# Nanobody variants against a bacterial thioredoxin

The target is a bacterial thiol-disulfide isomerase/thioredoxin: MKIEYFKNDKCNVCKAMLPKIQTIAKNFDIDIEVIDIIENPSYPAQKLVFTVPTVIILDEEFEIKRFARNFSISEVINTIERYLEISKK

The starting nanobody, numbered sequentially along its chain, is the first parent sequence: QVQLQESGGGLVQAGGSLRLSCAASGYLVRDWYNGWYRQAPGKEREFVAAIGDDGDLLYADSVKGRFTISRDNAKNTVYLQMNSLKPEDTAVYYCAAVRLIKTILTAYWGQGTQVTVSS

In silico complex, binder last:
């Protein structure tokens, strides 16, 4: 399982949220990749990511869920917990 | 109902220019992200250029300095000016309209227009 976190340098919300997303990744022992949509626009645009902050939760190449704009850390945690619970079975 | 219709493709010699148009209906181009993607035979569709609802411009490295995306809000149309064309630019070009609010991704695609660059 992996988290992709999309940001840019002008986004203060992105800066404030990043440590919280990194803590989630650490607590669940999952990989996180931090991606700047301005610095390298091709990959985000390939996934249709144009808004920041955006969080995508993946299992290998499969997108489980994405979050953009007005979402909470609790929604991200709940999604990870539900998927891990299903996967243990 | 959202519809996107590309036009302006064709056959052109290397070093030439083409201007693609994407006529949009059912939404206002100023309110969504609008972009151009291309797909060459045997390859995955790849990003070319985008213009954001705030006017921010994004380009793939392979087209920077050669391609220019723009829009005309009055005509509800998005353009791609392609200069200094190379054989590697040969592909079907698609325009796209994209909006992501919370967890709902909305994307619409045109039917595509062929661009063929001969050497």
């Amino acid at each position: 399982m992996k988290i992709e976190y999309f940001k840019n340098d002008k986004c203060n919300v992105c800066k404030a949220m990043l440590p919280k997303i990194q803590t989630i990744a650490k607590n669940f022992d999952i990989d996180i990749e931090v991606i700047d949509i301005i610095e390298n626009p091709s990959y985000p645009a390939q996934k249709l990511v144009f808004t920041v902050p955006t969080v995508i939760i993946l299992d290998e190449e499969f997108e489980i869920k994405r979050f953009a704009r007005n979402f909470s850390i609790s929604e991200v945690i709940n999604t990870i917990e539900r998927y891990l619970e299903i996967s243990k079975k | 109902q959202v519809q996107l219709q590309e036009s302006g493709g064709g056959l052109v010699q290397a070093g030439g220019s083409l201007r693609l148009s994407c006529a949009a209906s059912g939404y206002l181009v100023r309110d969504w992200y609008n972009g151009w993607y291309r797909q060459a035979p045997g390859k995955e569709r790849e990003f070319v250029a985008a213009i954001g609802d705030d006017g921010d411009l994004l380009y793939a490295d392979s087209v920077k300095g050669r391609f220019t995306i723009s829009r005309d809000n009055a005509k509800n149309t998005v353009y791609l000016q392609m200069n200094s064309l190379k054989p590697e630019d040969t592909a079907v070009y698609y325009c796209a309209a994209v909006r992501l609010i919370k967890t709902i991704l909305t994307a619409y695609w045109g039917q595509g227009t062929q661009v063929t660059v001969s050497s």

All structures and binding outcomes here are computed predictions, not measurements.

## T103I/L105F

Problem: Determine whether predicted binding rises after T103I/L105F.

Solution: No, it falls. In the binder's CDR3 loop, T103 rests against target K65 and F67, and L105 against target L48. The variant cannot be placed reliably. Extra bulk may disturb the fit, but neither edit can be blamed alone.

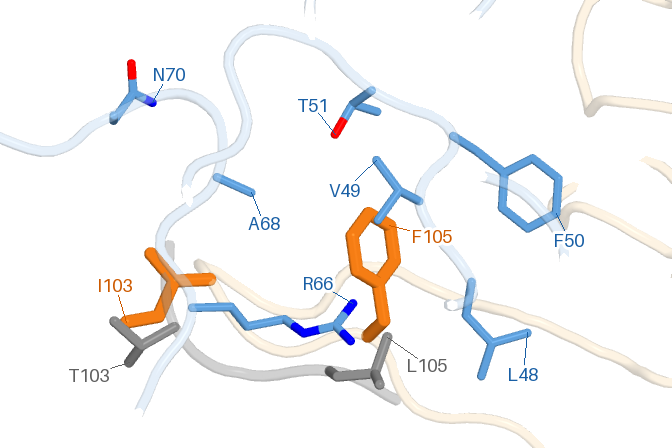
T103I/L105F near target L48, R66 and A68, with old side chains gray, new ones orange and target residues blue. Here and below, any dashes link polar atoms that lie close in one sampled model; the description keeps to bonds found in a majority of the models.

## Y33F

Problem: Is the binder predicted to be worse than the parent sequence after Y33F?

Solution: Yes, it is predicted to bind worse. Binder Y33, in CDR1, lies against target F50 and hydrogen-bonds to its backbone. Phenylalanine lacks the hydroxyl for that bond, but with no dependable model of the complex, the cause remains open.

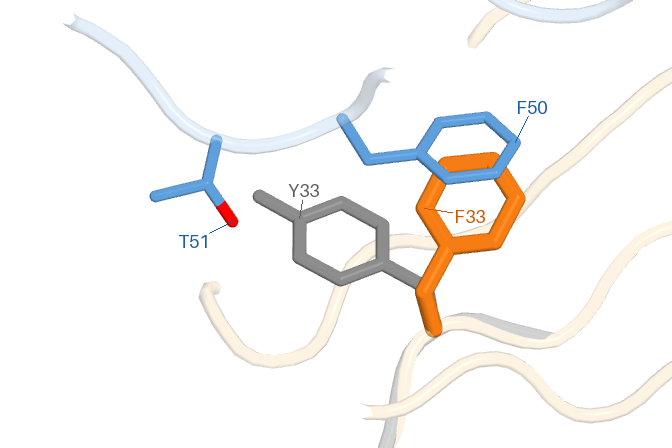
Y33F overlaid on the parent's pose, beside target F50 and T51.

## A50M/V98R

Problem: Weaker or stronger in the prediction: the binder with A50M/V98R?

Solution: Much weaker. Binder A50 in CDR2 and V98 in CDR3 both touch target F50, and V98 also meets target L48. The variant finds no clear docking position. Long side chains, one charged, probably suit this tight hydrophobic patch poorly, though their effects are not separated.

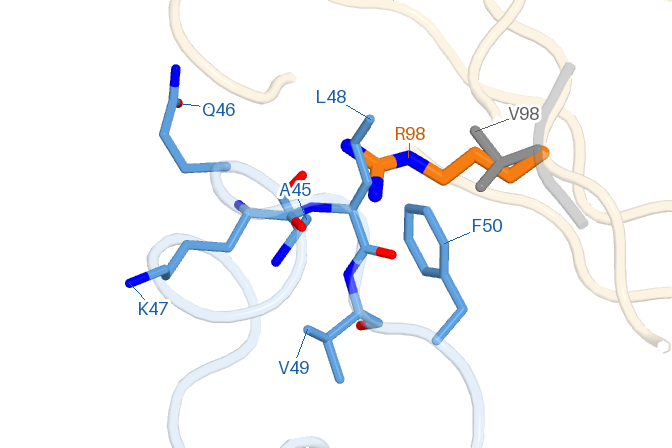
V98R overlaid on the parent's pose, near target L48 and F50.

## I104G

Problem: Is I104G expected to make the binder stick better?

Solution: No, it makes predicted binding worse. Binder I104, in CDR3, has no lasting target contact, and the variant's placement is uncertain, so contacts do not explain the loss. Glycine may make the loop too flexible.

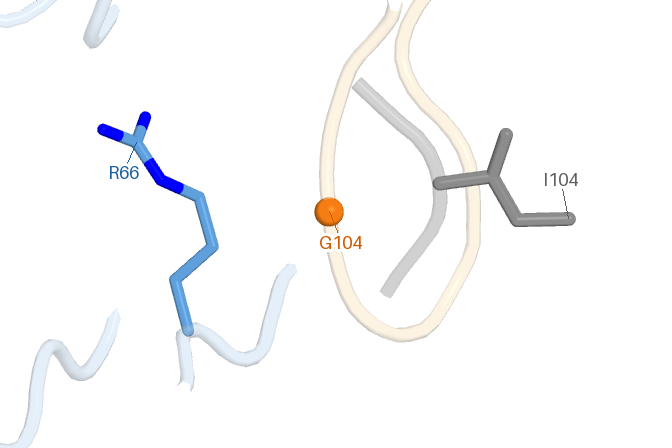
I104G beside target R66.

## A107I

Problem: Suppose A107I is present. Is this predicted to be a poorer binder?

Solution: Yes, a poorer one. Binder A107, in CDR3, only grazes target L48. The variant has no trustworthy bound arrangement, and there may be too little room for a branched side chain.

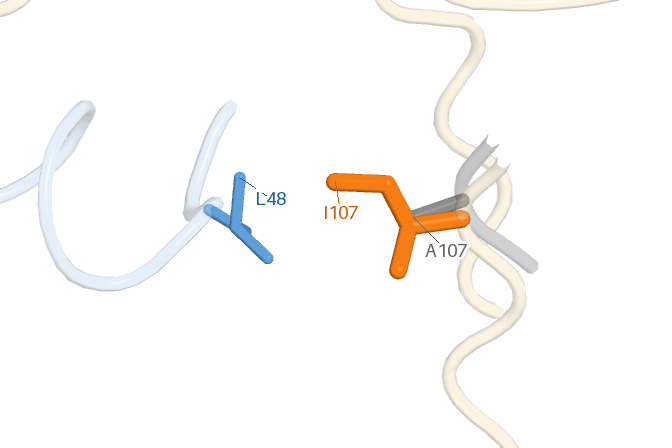
A107I beside target L48.

## L100G

Problem: Determine whether predicted binding rises after L100G.

Solution: No, it stays about flat. Binder L100, in CDR3, lies against target R66 and A68, whereas glycine just brushes target A68 and R69. The leucine's packing seems to bring little net benefit. The parent sequence stays as it is.

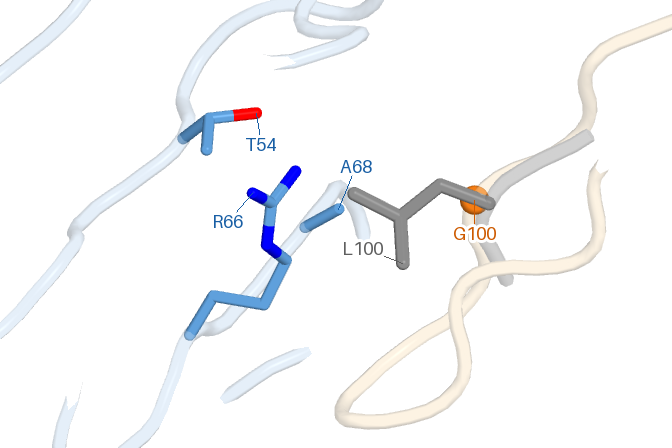
L100G near target T54, R66 and A68.

## D53Q/V98I

Problem: Is modelled binding worse after D53Q/V98I than for the parent sequence?

Solution: Yes, far worse. Binder D53, in CDR2, makes marginal contact with target R69, while binder V98 sits against target L48 and F50. No reliable complex emerges. Crowding at position 98 or the loss of a negative charge near the arginine could each contribute.

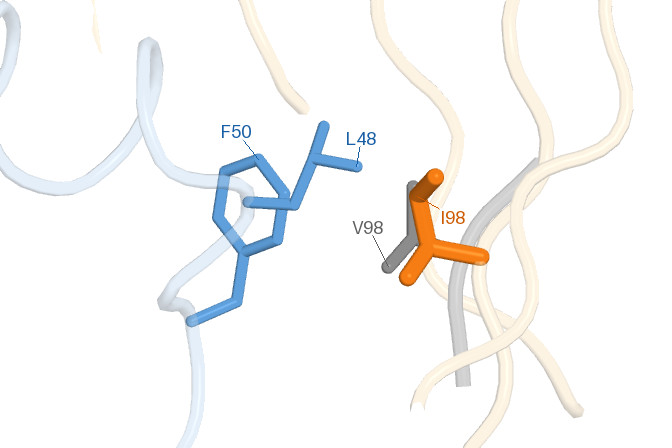
V98I overlaid on the parent's pose, beside target L48 and F50.

## V98Y

Problem: Weaker or stronger, as computed: the binder with V98Y?

Solution: Much weaker. Valine's fit against target L48 and F50 gives way to an unresolved binding mode. This single edit shows that position 98 is sensitive in itself, probably because the space is too small for much more than valine.

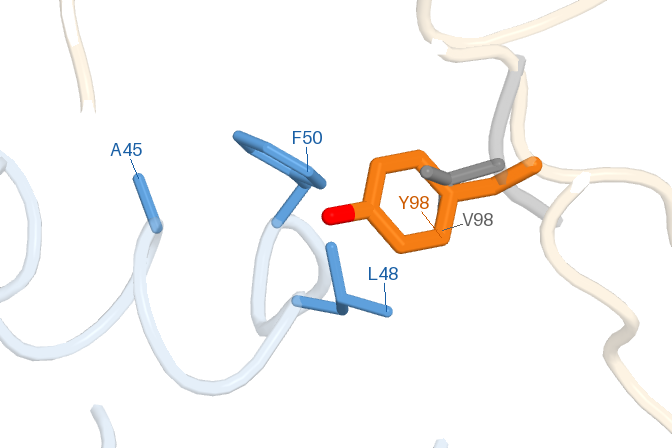
V98Y overlaid on the parent's pose, near target A45, L48 and F50.

## Y33R

Problem: Does Y33R improve the binder's predicted hold on the target?

Solution: No, it makes it far worse. The tyrosine packs and hydrogen-bonds at target F50, whereas arginine's contacts cannot be assigned with confidence. A long, charged side chain is plausibly a poor neighbour for that nonpolar ring.

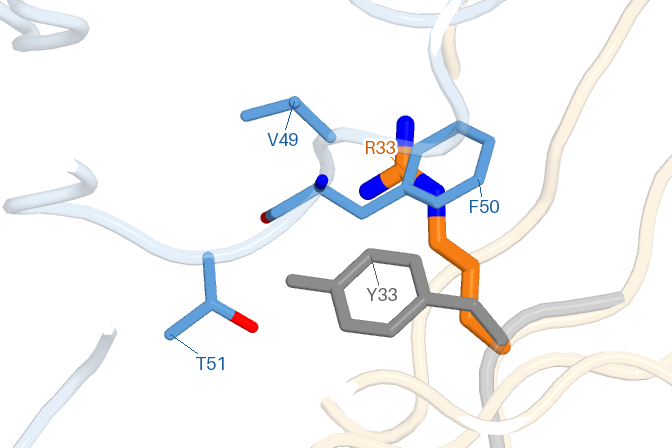
Y33R overlaid on the parent's pose, near target V49, F50 and T51.

## K102Y

Problem: Suppose the binder carries K102Y. Does predicted binding become poorer?

Solution: No, it is about as good as before. Binder K102, in CDR3, forms a salt bridge with target E75, which tyrosine trades for packing against target N70 and F71. Both make a backbone-to-backbone hydrogen bond with target A68, which may matter more than the side chain. The edit is not kept.

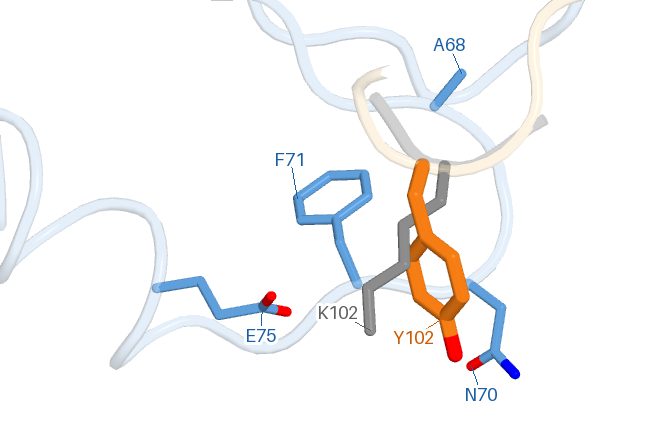
K102Y among target A68, N70, F71 and E75.

## V98M

Problem: Determine whether computed binding rises after V98M.

Solution: No, it falls sharply. Methionine is hydrophobic and flexible, yet it offers no convincing replacement for valine's packing against target L48 and F50. Together with V98Y, this suggests that the site needs a compact shape as well as nonpolar character.

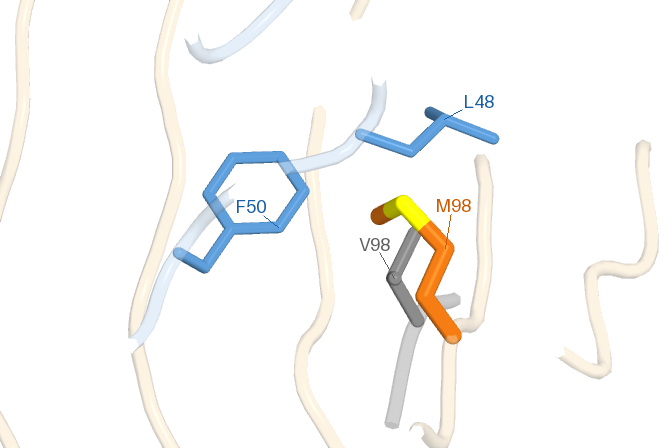
V98M beside target L48 and F50.

## L100Q/K102G

Problem: Is the binder expected to be worse than the parent sequence after L100Q/K102G?

Solution: No, it is predicted to bind better. Binder Q100 keeps leucine's contacts with target R66 and A68. Binder G102 gives up the salt bridge to target E75 but retains the backbone bond to target A68. Glutamine may suit the polar surroundings, or glycine may ease the loop's turn, but neither edit is tested alone. Both enter the parent sequence.

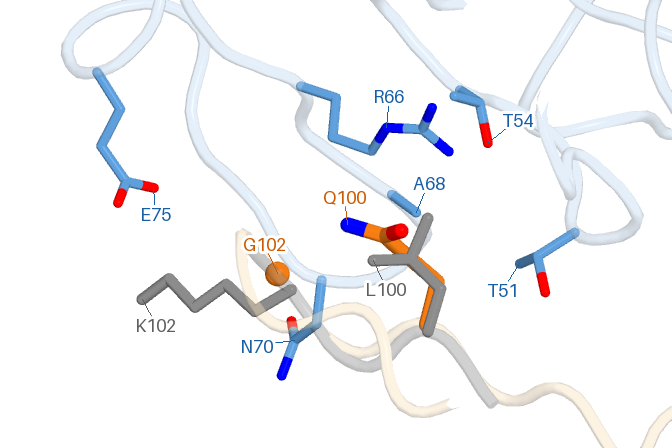
L100Q/K102G near target R66, A68 and E75.

## D56E

Problem: Weaker or stronger in the prediction: the binder with D56E?

Solution: Neither. Binder D56, in CDR2, forms a salt bridge with target K10. The longer glutamate preserves it and also reaches target I38, without evident gain. The parent sequence keeps aspartate.

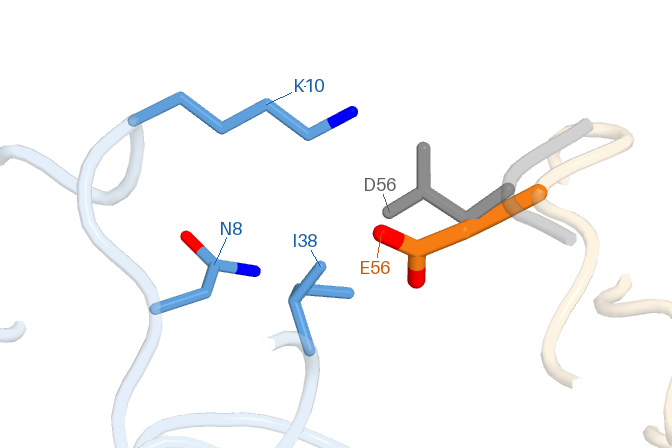
D56E near target N8, K10 and I38.

## Q100K

Problem: Is Q100K predicted to help the binder stick?

Solution: No, it makes modelled binding far worse. Glutamine lies against target R66 and A68, while the lysine variant has no settled placement. With target R66 and R69 nearby, charge repulsion is a likely reason, consistent with uncharged leucine, glycine and glutamine all being tolerated.

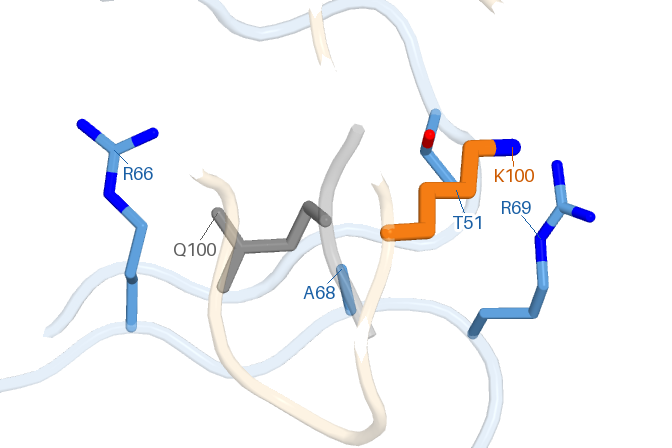
Q100K overlaid on the parent's pose, near target R66, A68 and R69.

## Y33N

Problem: Suppose Y33N is introduced. Is the result predicted to be a poorer binder?

Solution: No, a better one. Asparagine still touches target F50 but lacks tyrosine's hydrogen bond to its backbone. That bond is therefore dispensable here, and its loss may not fully explain Y33F. A neutral side chain with a polar group seems preferred, although Y33F and Y33R arise from an earlier parent. Y33N is carried forward.

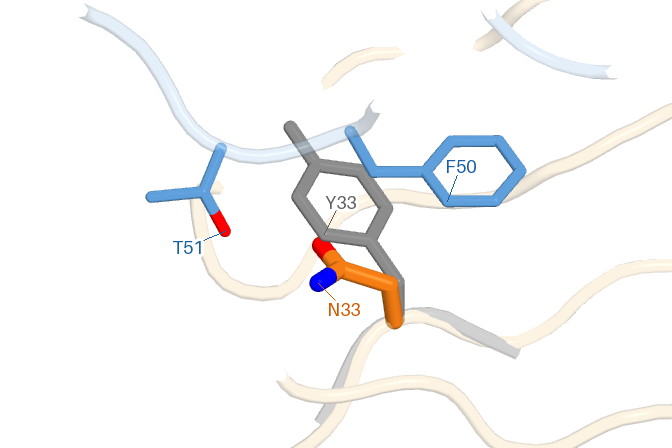
Y33N beside target F50 and T51.

## G52L

Problem: Determine whether predicted binding rises after G52L.

Solution: Yes, it rises. Binder G52, in CDR2, has no persistent target contact, whereas leucine reaches target F50. A salt bridge between binder D53 and target R69 is lost, but the added hydrophobic packing appears to outweigh it. G52L joins the parent sequence.

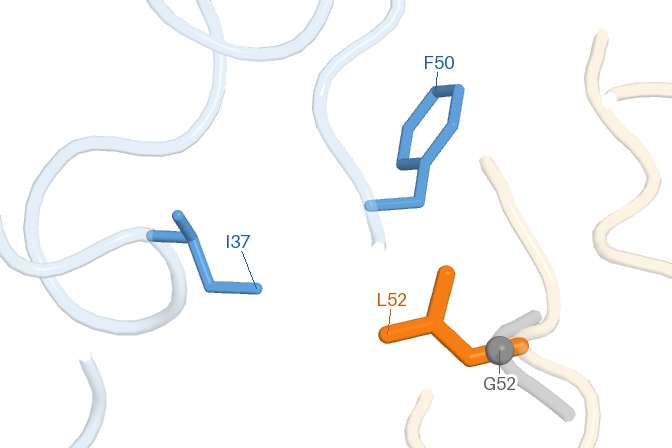
G52L beside target I37 and F50.

## Y33N/G52L/L100Q/K102G

The best design overall carries these four edits. Its interface is modelled with confidence, and it is predicted to bind far better than the start.

Its sequence is: QVQLQESGGGLVQAGGSLRLSCAASGYLVRDWNNGWYRQAPGKEREFVAAILDDGDLLYADSVKGRFTISRDNAKNTVYLQMNSLKPEDTAVYYCAAVRQIGTILTAYWGQGTQVTVSS

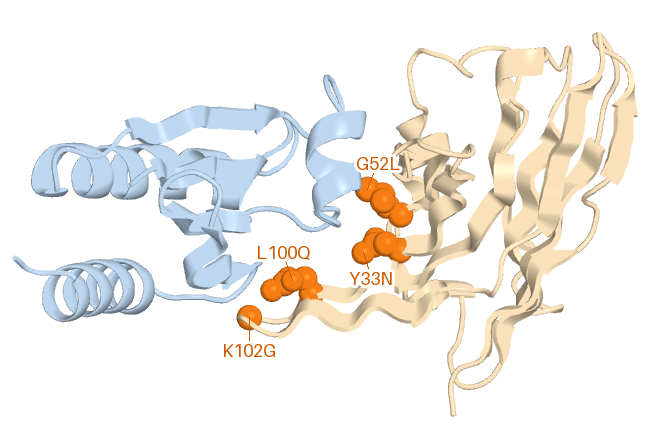
The whole complex, with the target pale blue, the binder pale orange and Y33N/G52L/L100Q/K102G as orange spheres.

## What this target wants from a binder

The predictions favor a close, mostly hydrophobic fit around target F50 and L48. Binder N33, A50, L52, L58 and V98 surround the first, and binder V98, L105 and W109 cover the second. Among the residues tried, the preferences are compact valine at 98, leucine at 52 and small, neutral, polar asparagine at 33.

Around this core, the favored design keeps framework Y37, R45 and F47 against the target helix that carries A45 and Q46. Acidic binder residues at 54 and 56 pair with target K10. In CDR3, uncharged Q100 and T103 lie along the target strand from K65 to A68. Binder position 102 bonds to that strand through its backbone and accepts varied side chains, doing best as glycine together with Q100.

The predictions argue against larger residues at binder positions 98 and 107, positive charge at 33 or 100, phenylalanine at 33, glycine at 104 and the T103I/L105F pair.